# Nanobody variants against a copper chaperone from Agromyces atrinae

Target, the copper chaperone: MTERPTLPMASGGGCACCATDSASTPATTTDAAVATTVGVTGMTCENCVKHVTEELEGIAGVEGVDIELVVGGTSTVTIASADVISEGDIAAAIAEAGYEVAPV

Starting nanobody, numbered sequentially along the chain: QVQLVESGGGLVQAGGSLRLSCAASGSISDVLNTGWYRQAPGKQRELVATINKRGSIYYADSVKGRFTISRDNAKNTVYLQMNSLKPEDTAVYYCRHRMWDGYYSVDYWGQGTQVTVSS

Folding the sequences together gives this model.
Amino acid sequence: MTERPTLPMASGGGCACCATDSASTPATTTDAAVATTVGVTGMTCENCVKHVTEELEGIAGVEGVDIELVVGGTSTVTIASADVISEGDIAAAIAEAGYEVAPV
Amino acid sequence: QVQLVESGGGLVQAGGSLRLSCAASGSISDVLNTGWYRQAPGKQRELVATINKRGSIYYADSVKGRFTISRDNAKNTVYLQMNSLKPEDTAVYYCRHRMWDGYYSVDYWGQGTQVTVSS
């Protein structure tokens, strides 16, 4: 079996922001009560990422949006929020930005 | 190059009021979201209130109706008006700006201000 774990903490790419914010522990991902992951198709560049981020952050209770862009495929959008955000609100925000929700 | 400074904390009796300020300085650009968080001793940090770029506001249920978040863009300052304070509101209060840096969003946190509510 040559399978790598989905996201090992040993990967340095995920910790850059933690190191720069001078936090003694990288616990910022646990501050939000809810984390929601959705797929989005149709994004092609940084402006697409910014538009989707802005639309999702426009939903009350969203604390942050992180997007892993996959050009030509399904990009992964992670939404940190205080409460559960309805799938309808998420889909509406993504549609306002001009894209579509897809299964991850 | 962004610095956040909280102020307005202190000791207050139950039922009293305090107004927290979060002043931002430095290279302030696309602020997507500003939030007030608090952390009581021995507990995890929790969200108190947010105000986003579009002016939409969220309050945690525990503070709804008592706390009011507001923003003064001319002063790059976000406020938290805390009324009808309770001993359970005792915590260190932090502000956070989430800003677009051109590639992804980045969080900036203040150092925190102590709020103590005596019974």

All structures and binding effects here are predictions from computer-modelled interfaces, and none is measured.

## The CDR3 loop

The Tyr103→Arg/Ser105→Val variant is assessed against the starting design; predicted verdict: strongly detrimental. Binder Tyr103 originally rests against target Glu46, and binder Ser105 hydrogen-bonds to the backbone of target Val65. The variant cannot be placed reliably on the target. Losing either the aromatic ring or the hydroxyl could be responsible.

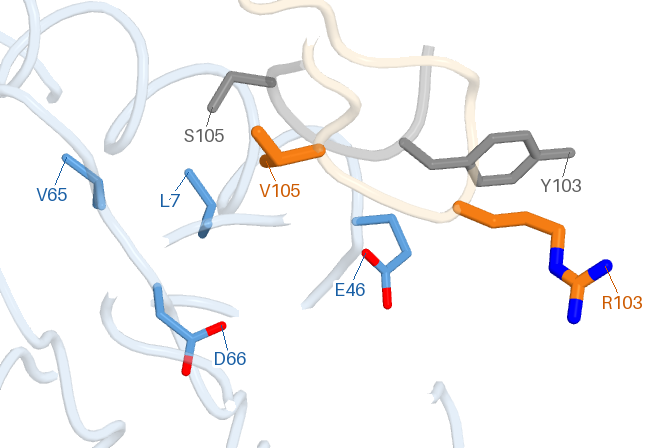
Tyr103→Arg/Ser105→Val near target Glu46, Val65 and Asp66, with old side chains gray, new ones orange and target residues blue. These views use one predicted model apiece and draw its polar contacts as dashes; the discussion ignores those that don't recur across predictions.

Predicted consequence of Asp101→Glu/Tyr104→Ile: stronger binding. Neither position holds a steady target contact before or after, so the effect may come through loop shape. Elsewhere, binder Asn33 trades a hydrogen bond to the target Val62 backbone for one to Glu57, and binder Leu32 gains packing against target Glu54, while binder Arg98 loses its salt bridge to target Asp66. The variant becomes the current lead.

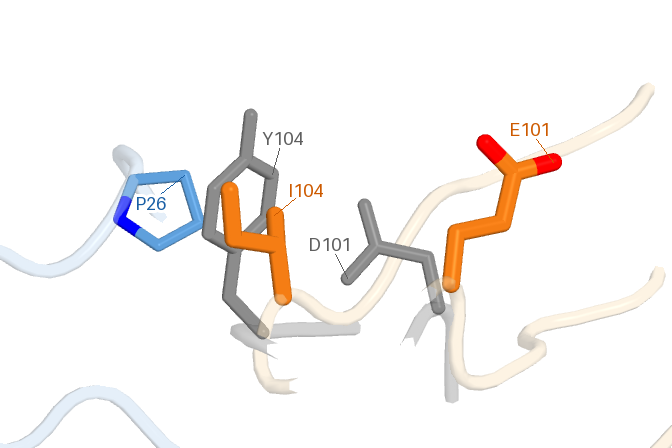
Asp101→Glu/Tyr104→Ile with target Pro26, the old binder overlaid on the new pose.

## CDR2 and the surrounding loops

Computed binding strength for the Thr50→Ile variant is higher than for the current lead. Threonine only grazes target Gly61, whereas isoleucine packs against Glu63 on a target strand. The larger nonpolar side chain probably fills space beside the glutamate's methylene groups. Binder Asn33 also gains a hydrogen bond to the Glu63 backbone, and binder Arg98 recovers its salt bridge to target Asp66. Ile50 is kept.

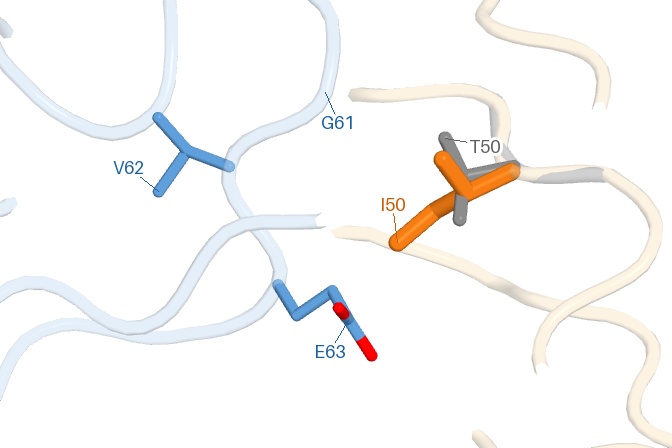
Thr50→Ile beside target Gly61, Val62 and Glu63, the old binder overlaid on the new pose.

What Leu32→Phe/Arg54→Asp does to predicted binding is reduce it sharply. In the current lead, Leu32 lies against target Glu57, while Arg54 pairs with target Glu55 and covers Gly58. No dependable pose emerges for the variant. Aspartate may be repelled by this acidic helix, and phenylalanine may be too bulky, but the effects cannot be separated.

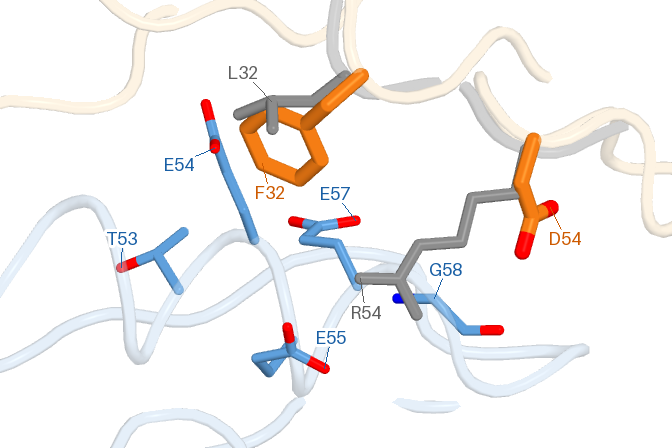
Leu32→Phe/Arg54→Asp superimposed on the earlier pose, near target Glu54, Glu55, Glu57 and Gly58.

Modelled engagement of the target by the Ile57→Val/Arg96→Val variant falls steeply. Binder position 57 only brushes target Ala60 with either side chain. Binder Arg96 hydrogen-bonds to the target Glu63 backbone, whereas the short, nonpolar Val96 makes no lasting contact. That lost bond is the likelier cause, though neither mutation is tested alone.

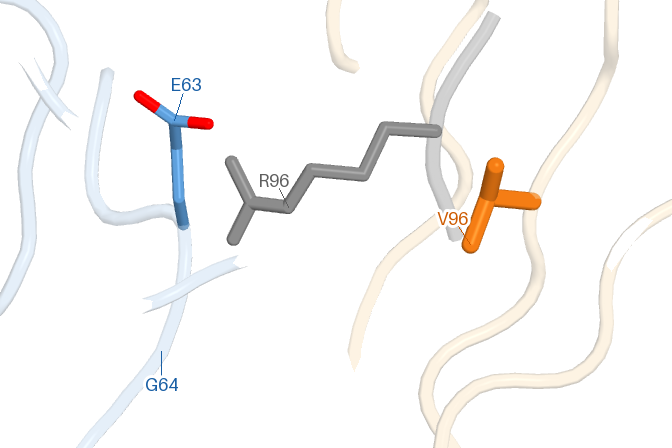
Arg96→Val near target Glu63 and Gly64.

Between the current lead and the Arg54→Val/Tyr103→Asp variant, the better predicted binder is the lead, by far. Its Tyr103 lies along target Glu46, Asn47 and Lys50 and hydrogen-bonds to Asn47. The variant has no trustworthy placement. Aspartate would replace that broad ring with a negative charge near Glu46, and valine cannot maintain the salt bridge to target Glu55.

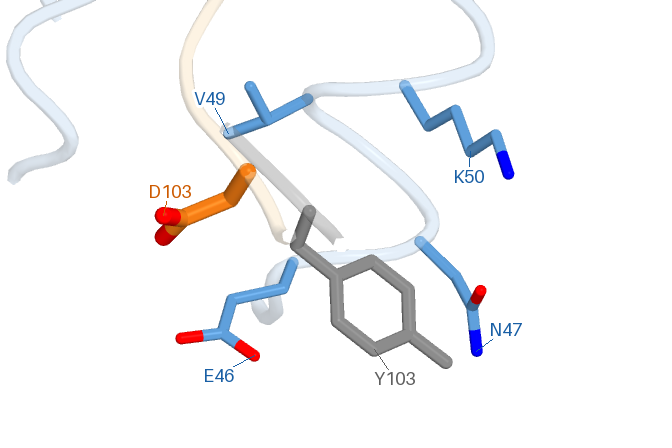
Tyr103→Asp superimposed on the earlier pose, near target Glu46, Asn47 and Lys50.

## CDR3 and CDR1 along the target's helix and strands

The Asp107→Asn variant is assessed; predicted verdict: inconsequential. Aspartate only skims target Thr28, and asparagine has no steady partner, suggesting that this charge contributes little. The current lead keeps Asp107.

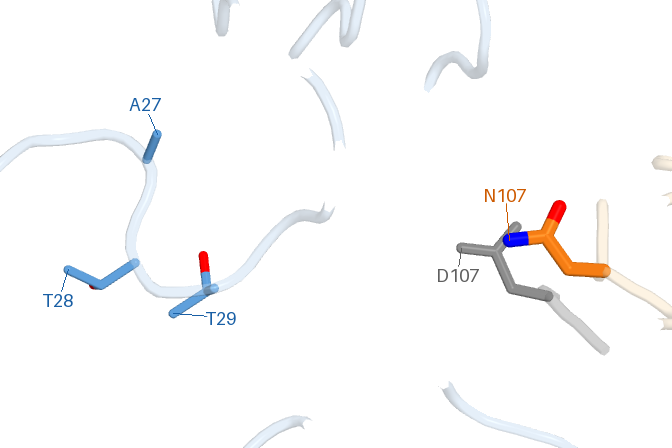
Asp107→Asn near target Ala27, Thr28 and Thr29.

Expected consequence of Asn33→Ser/Trp100→Thr: much weaker binding. Binder Asn33 hydrogen-bonds to target Glu57 and the Glu63 backbone, linking helix and strand. Binder Trp100 spreads over target Lys50, Thr53 and Glu54 and hydrogen-bonds to Glu54. The variant yields no reliable complex, perhaps because the smaller side chains cannot span those distances.

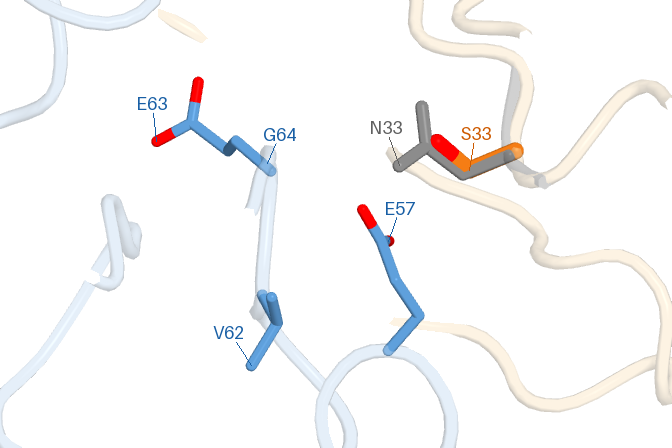
Asn33→Ser superimposed on the earlier pose, near target Glu57, Val62 and Glu63.

Predicted binding strength for the Asn33→Arg/Ile50→Arg/Ser56→Leu variant is far below that of the current lead. Binder Asn33 and Ile50 both meet target Glu63, and binder Ser56 sits against target Ala60. The variant's binding mode is unresolved. Two arginines might seem suited to an acidic surface, but they may crowd each other here, and leucine adds further bulk.

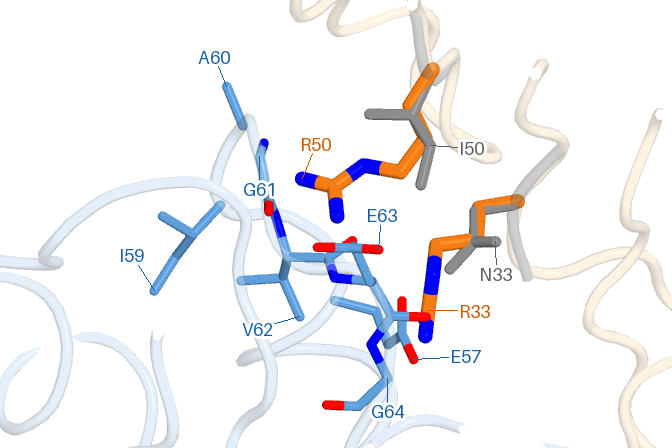
Asn33→Arg/Ile50→Arg superimposed on the earlier pose, near target Glu57, Gly61 and Glu63.

What Asn33→Tyr/Trp100→Gln does to computed binding is cut it severely. No convincing pose is found. Tyrosine probably cannot reproduce the compact amide's bonds to target Glu57 and Glu63, while glutamine can donate a hydrogen bond but lacks the indole's broad face for covering the helix.

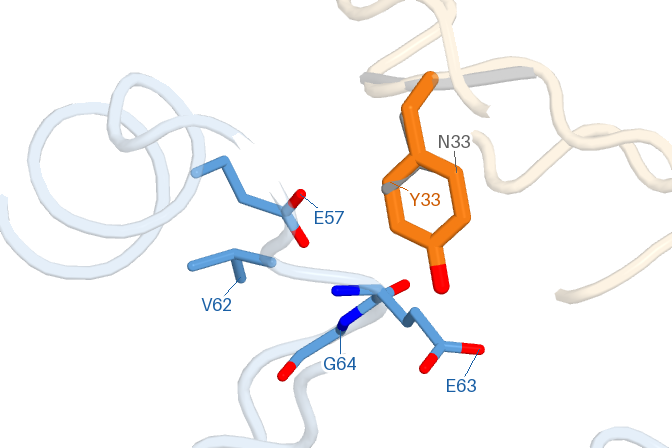
Asn33→Tyr superimposed on the earlier pose, near target Glu57, Glu63 and Gly64.

Engagement of the target by the Trp100→Arg variant is predicted to wane. Arginine only brushes target Lys50, Thr53 and Glu54, where tryptophan packs, and the hydrogen bond to Glu54 disappears. Binder Lys53 also loses its salt bridge to Glu54, and binder Arg98 lets go of target Val65 and Asp66. This single mutation suggests that the indole both covers the helix and steadies neighbouring contacts.

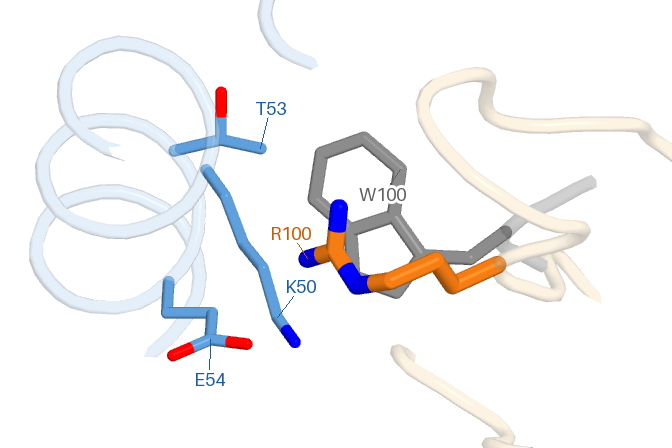
Trp100→Arg beside target Lys50, Thr53 and Glu54.

Of the current lead and the Arg98→Asp/Tyr103→Asn variant, the lead is expected to bind much better. Its Arg98 forms salt bridges with target Glu57 and Asp66, lies over Gly64 and hydrogen-bonds to the Val65 backbone. The variant cannot be positioned with confidence. Charge reversal between those carboxylates is probably costly, and losing the Tyr103 ring may add to the damage.

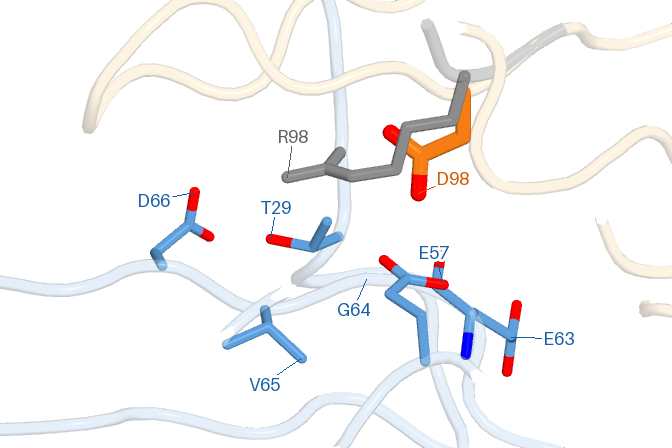
Arg98→Asp superimposed on the earlier pose, near target Glu57, Gly64, Val65 and Asp66.

The Arg54→Asn/Arg96→Tyr variant is assessed; predicted verdict: highly detrimental. It removes the arginines that reach target Glu55 and the Glu63 backbone, and no credible pose remains. Less positive charge against an acidic face is a plausible reason, as is a poor fit of the rigid tyrosine.

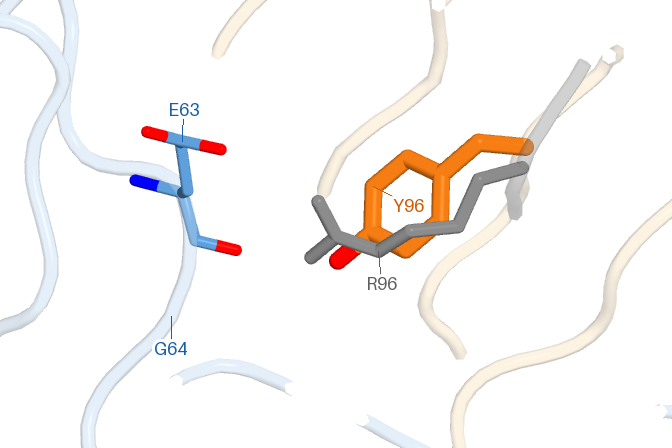
Arg96→Tyr superimposed on the earlier pose, near target Glu63 and Gly64.

## The rim of the interface

Computed consequence of Ser105→Pro: essentially preserved binding. In the current lead, serine has only a glancing contact with target Val65, so there is apparently little to lose. Proline finds no steady partner, although binder Asn52 gains packing against target Gly58. The lead is unchanged.

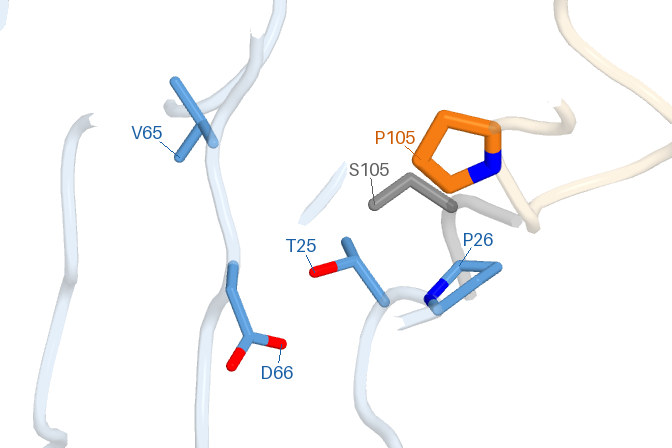
Ser105→Pro near target Thr25, Pro26, Val65 and Asp66.

Modelled binding strength for the Val31→Ile/Ser56→Ala variant exceeds that of the current lead. Binder position 31 has no stable target contact in either form, and Ala56 rests against target Ala60 just as serine does. The contacts do not explain the gain. Both mutations are carried forward.

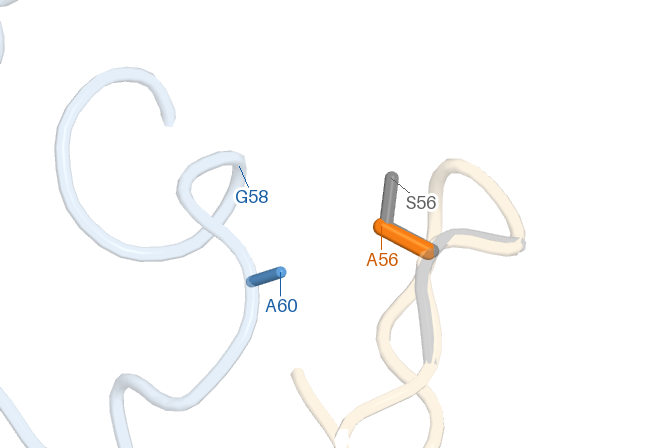
Ser56→Ala beside target Gly58 and Ala60, the old binder overlaid on the new pose.

What Leu32→Ala/Ala56→Gln does to predicted binding is lower it greatly. Binder Ala32 scarcely reaches target Glu57, against which leucine packs, while Gln56 still meets target Ala60. The hydrogen bonds from binder Trp100 and Tyr103 to target Glu54 and Asn47 also vanish. Shortening Leu32 may loosen the hold along the helix, though glutamine could contribute too.

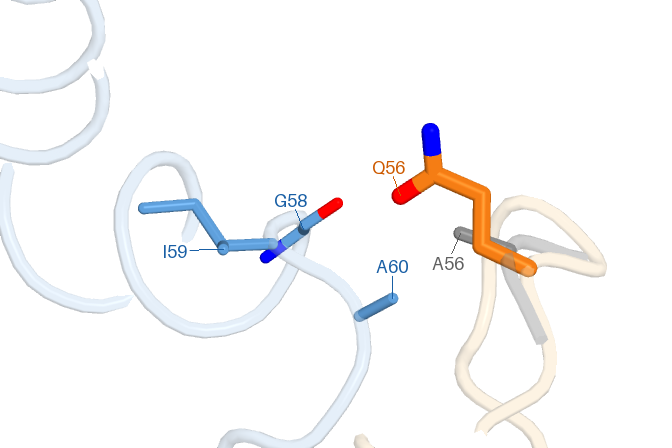
Ala56→Gln beside target Gly58, Ile59 and Ala60.

Engagement of the target by the Met99→Ala/Ser105→Pro/Asp107→His variant is predicted to intensify. The pose shifts, and marginal contacts give way to backbone-to-backbone hydrogen bonds, joining binder Pro105 to target Ala27 and binder His107 to target Thr25. Binder Tyr108 gains packing against target Ala23, while binder Arg98 settles against target Glu57 and loses Asp66. Binder position 99 still has no steady contact.

CDR3 appears to pair with this target segment like a neighbouring strand. Since proline alone is neutral in an earlier lead, the gain probably needs at least one of the other mutations. All three enter the current lead.

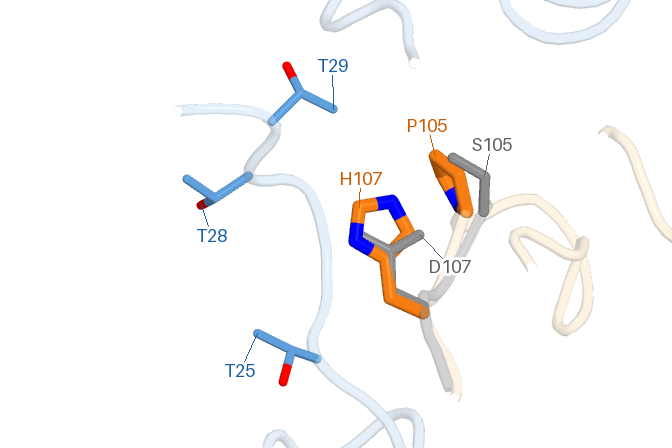
Ser105→Pro/Asp107→His near target Thr25, Thr28 and Thr29, the old binder overlaid on the new pose.

## Around the target's Glu63 strand

Between the current lead and the Ile50→Thr/Tyr58→Gly/His107→Asn variant, the predictions heavily favor the lead. The pose moves, and binder Thr50 meets target Gly61 instead of Glu63. Glycine retains almost none of binder Tyr58's packing against target Gly61, Ala82 and Asp83, and Asn107 loses the backbone bond to target Thr25. Binder Asp61 also ends up near the like-charged target Asp83. Undoing the favorable Ile50 mutation probably accounts for part of the drop.

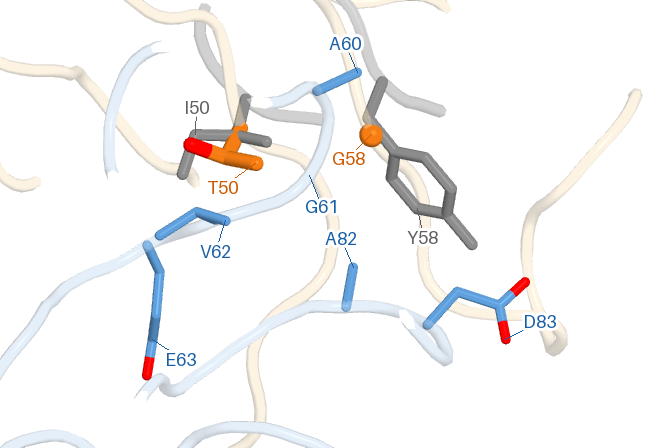
Ile50→Thr/Tyr58→Gly near target Gly61, Glu63, Ala82 and Asp83.

The Arg98→His variant is assessed; predicted verdict: severely detrimental. Arginine forms a salt bridge with target Glu57, packs against Glu57 and Gly64, and hydrogen-bonds to the Val65 backbone. Histidine manages only a hydrogen bond to Glu57, and binder Tyr108 loses target Ala23. Being shorter and mostly uncharged, histidine seems unable to connect helix and strand.

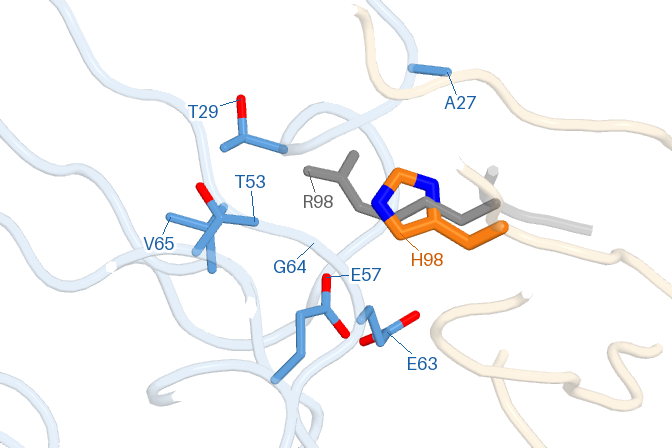
Arg98→His near target Glu57, Gly64 and Val65.

## The whole interface

The best design carries Val31→Ile/Thr50→Ile/Ser56→Ala/Met99→Ala/Asp101→Glu/Tyr104→Ile/Ser105→Pro/Asp107→His. It has a confidently modelled interface and is predicted to bind far better than the starting nanobody.

Final sequence: QVQLVESGGGLVQAGGSLRLSCAASGSISDILNTGWYRQAPGKQRELVAIINKRGAIYYADSVKGRFTISRDNAKNTVYLQMNSLKPEDTAVYYCRHRAWEGYIPVHYWGQGTQVTVSS

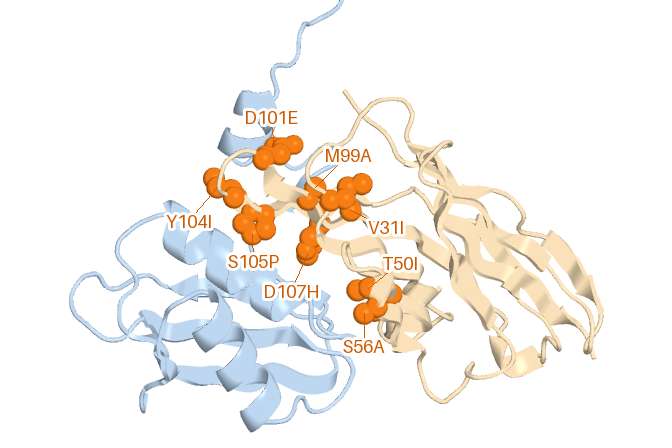
The final complex, with the target pale blue, the binder pale orange and side chains that differ from the start as orange spheres.

The predictions favor a binder that meets the target's acidic helix and adjoining strand with long, positive side chains in specific places. Binder Arg98, pairing with target Glu57, has the clearest support. Binder Lys53 and Arg54 pair with target Glu54 and Glu55, and binder Arg96 reaches the target Glu63 backbone, although their individual contributions are not isolated.

Packing matters alongside charge. Single mutations favor the binder's broad Trp100 on the helix and nonpolar Ile50 against target Glu63. Combined mutations suggest keeping the binder's aromatic Tyr58 and Tyr103, aliphatic Leu32, compact hydrogen-bonding Asn33 and a small residue at 56. At binder positions 105 and 107, the favored design uses backbone pairing with target Ala27 and Thr25, so loop shape may matter more there than side-chain contacts.

The predictions disfavor shortening binder Arg98 or trading Trp100 for a positive charge. With less certainty about each individual cause, they also argue against acidic residues at binder positions 54, 98 and 103, bulky replacements for Asn33 and Ile50, and stripping away the aromatic rings that cover the target.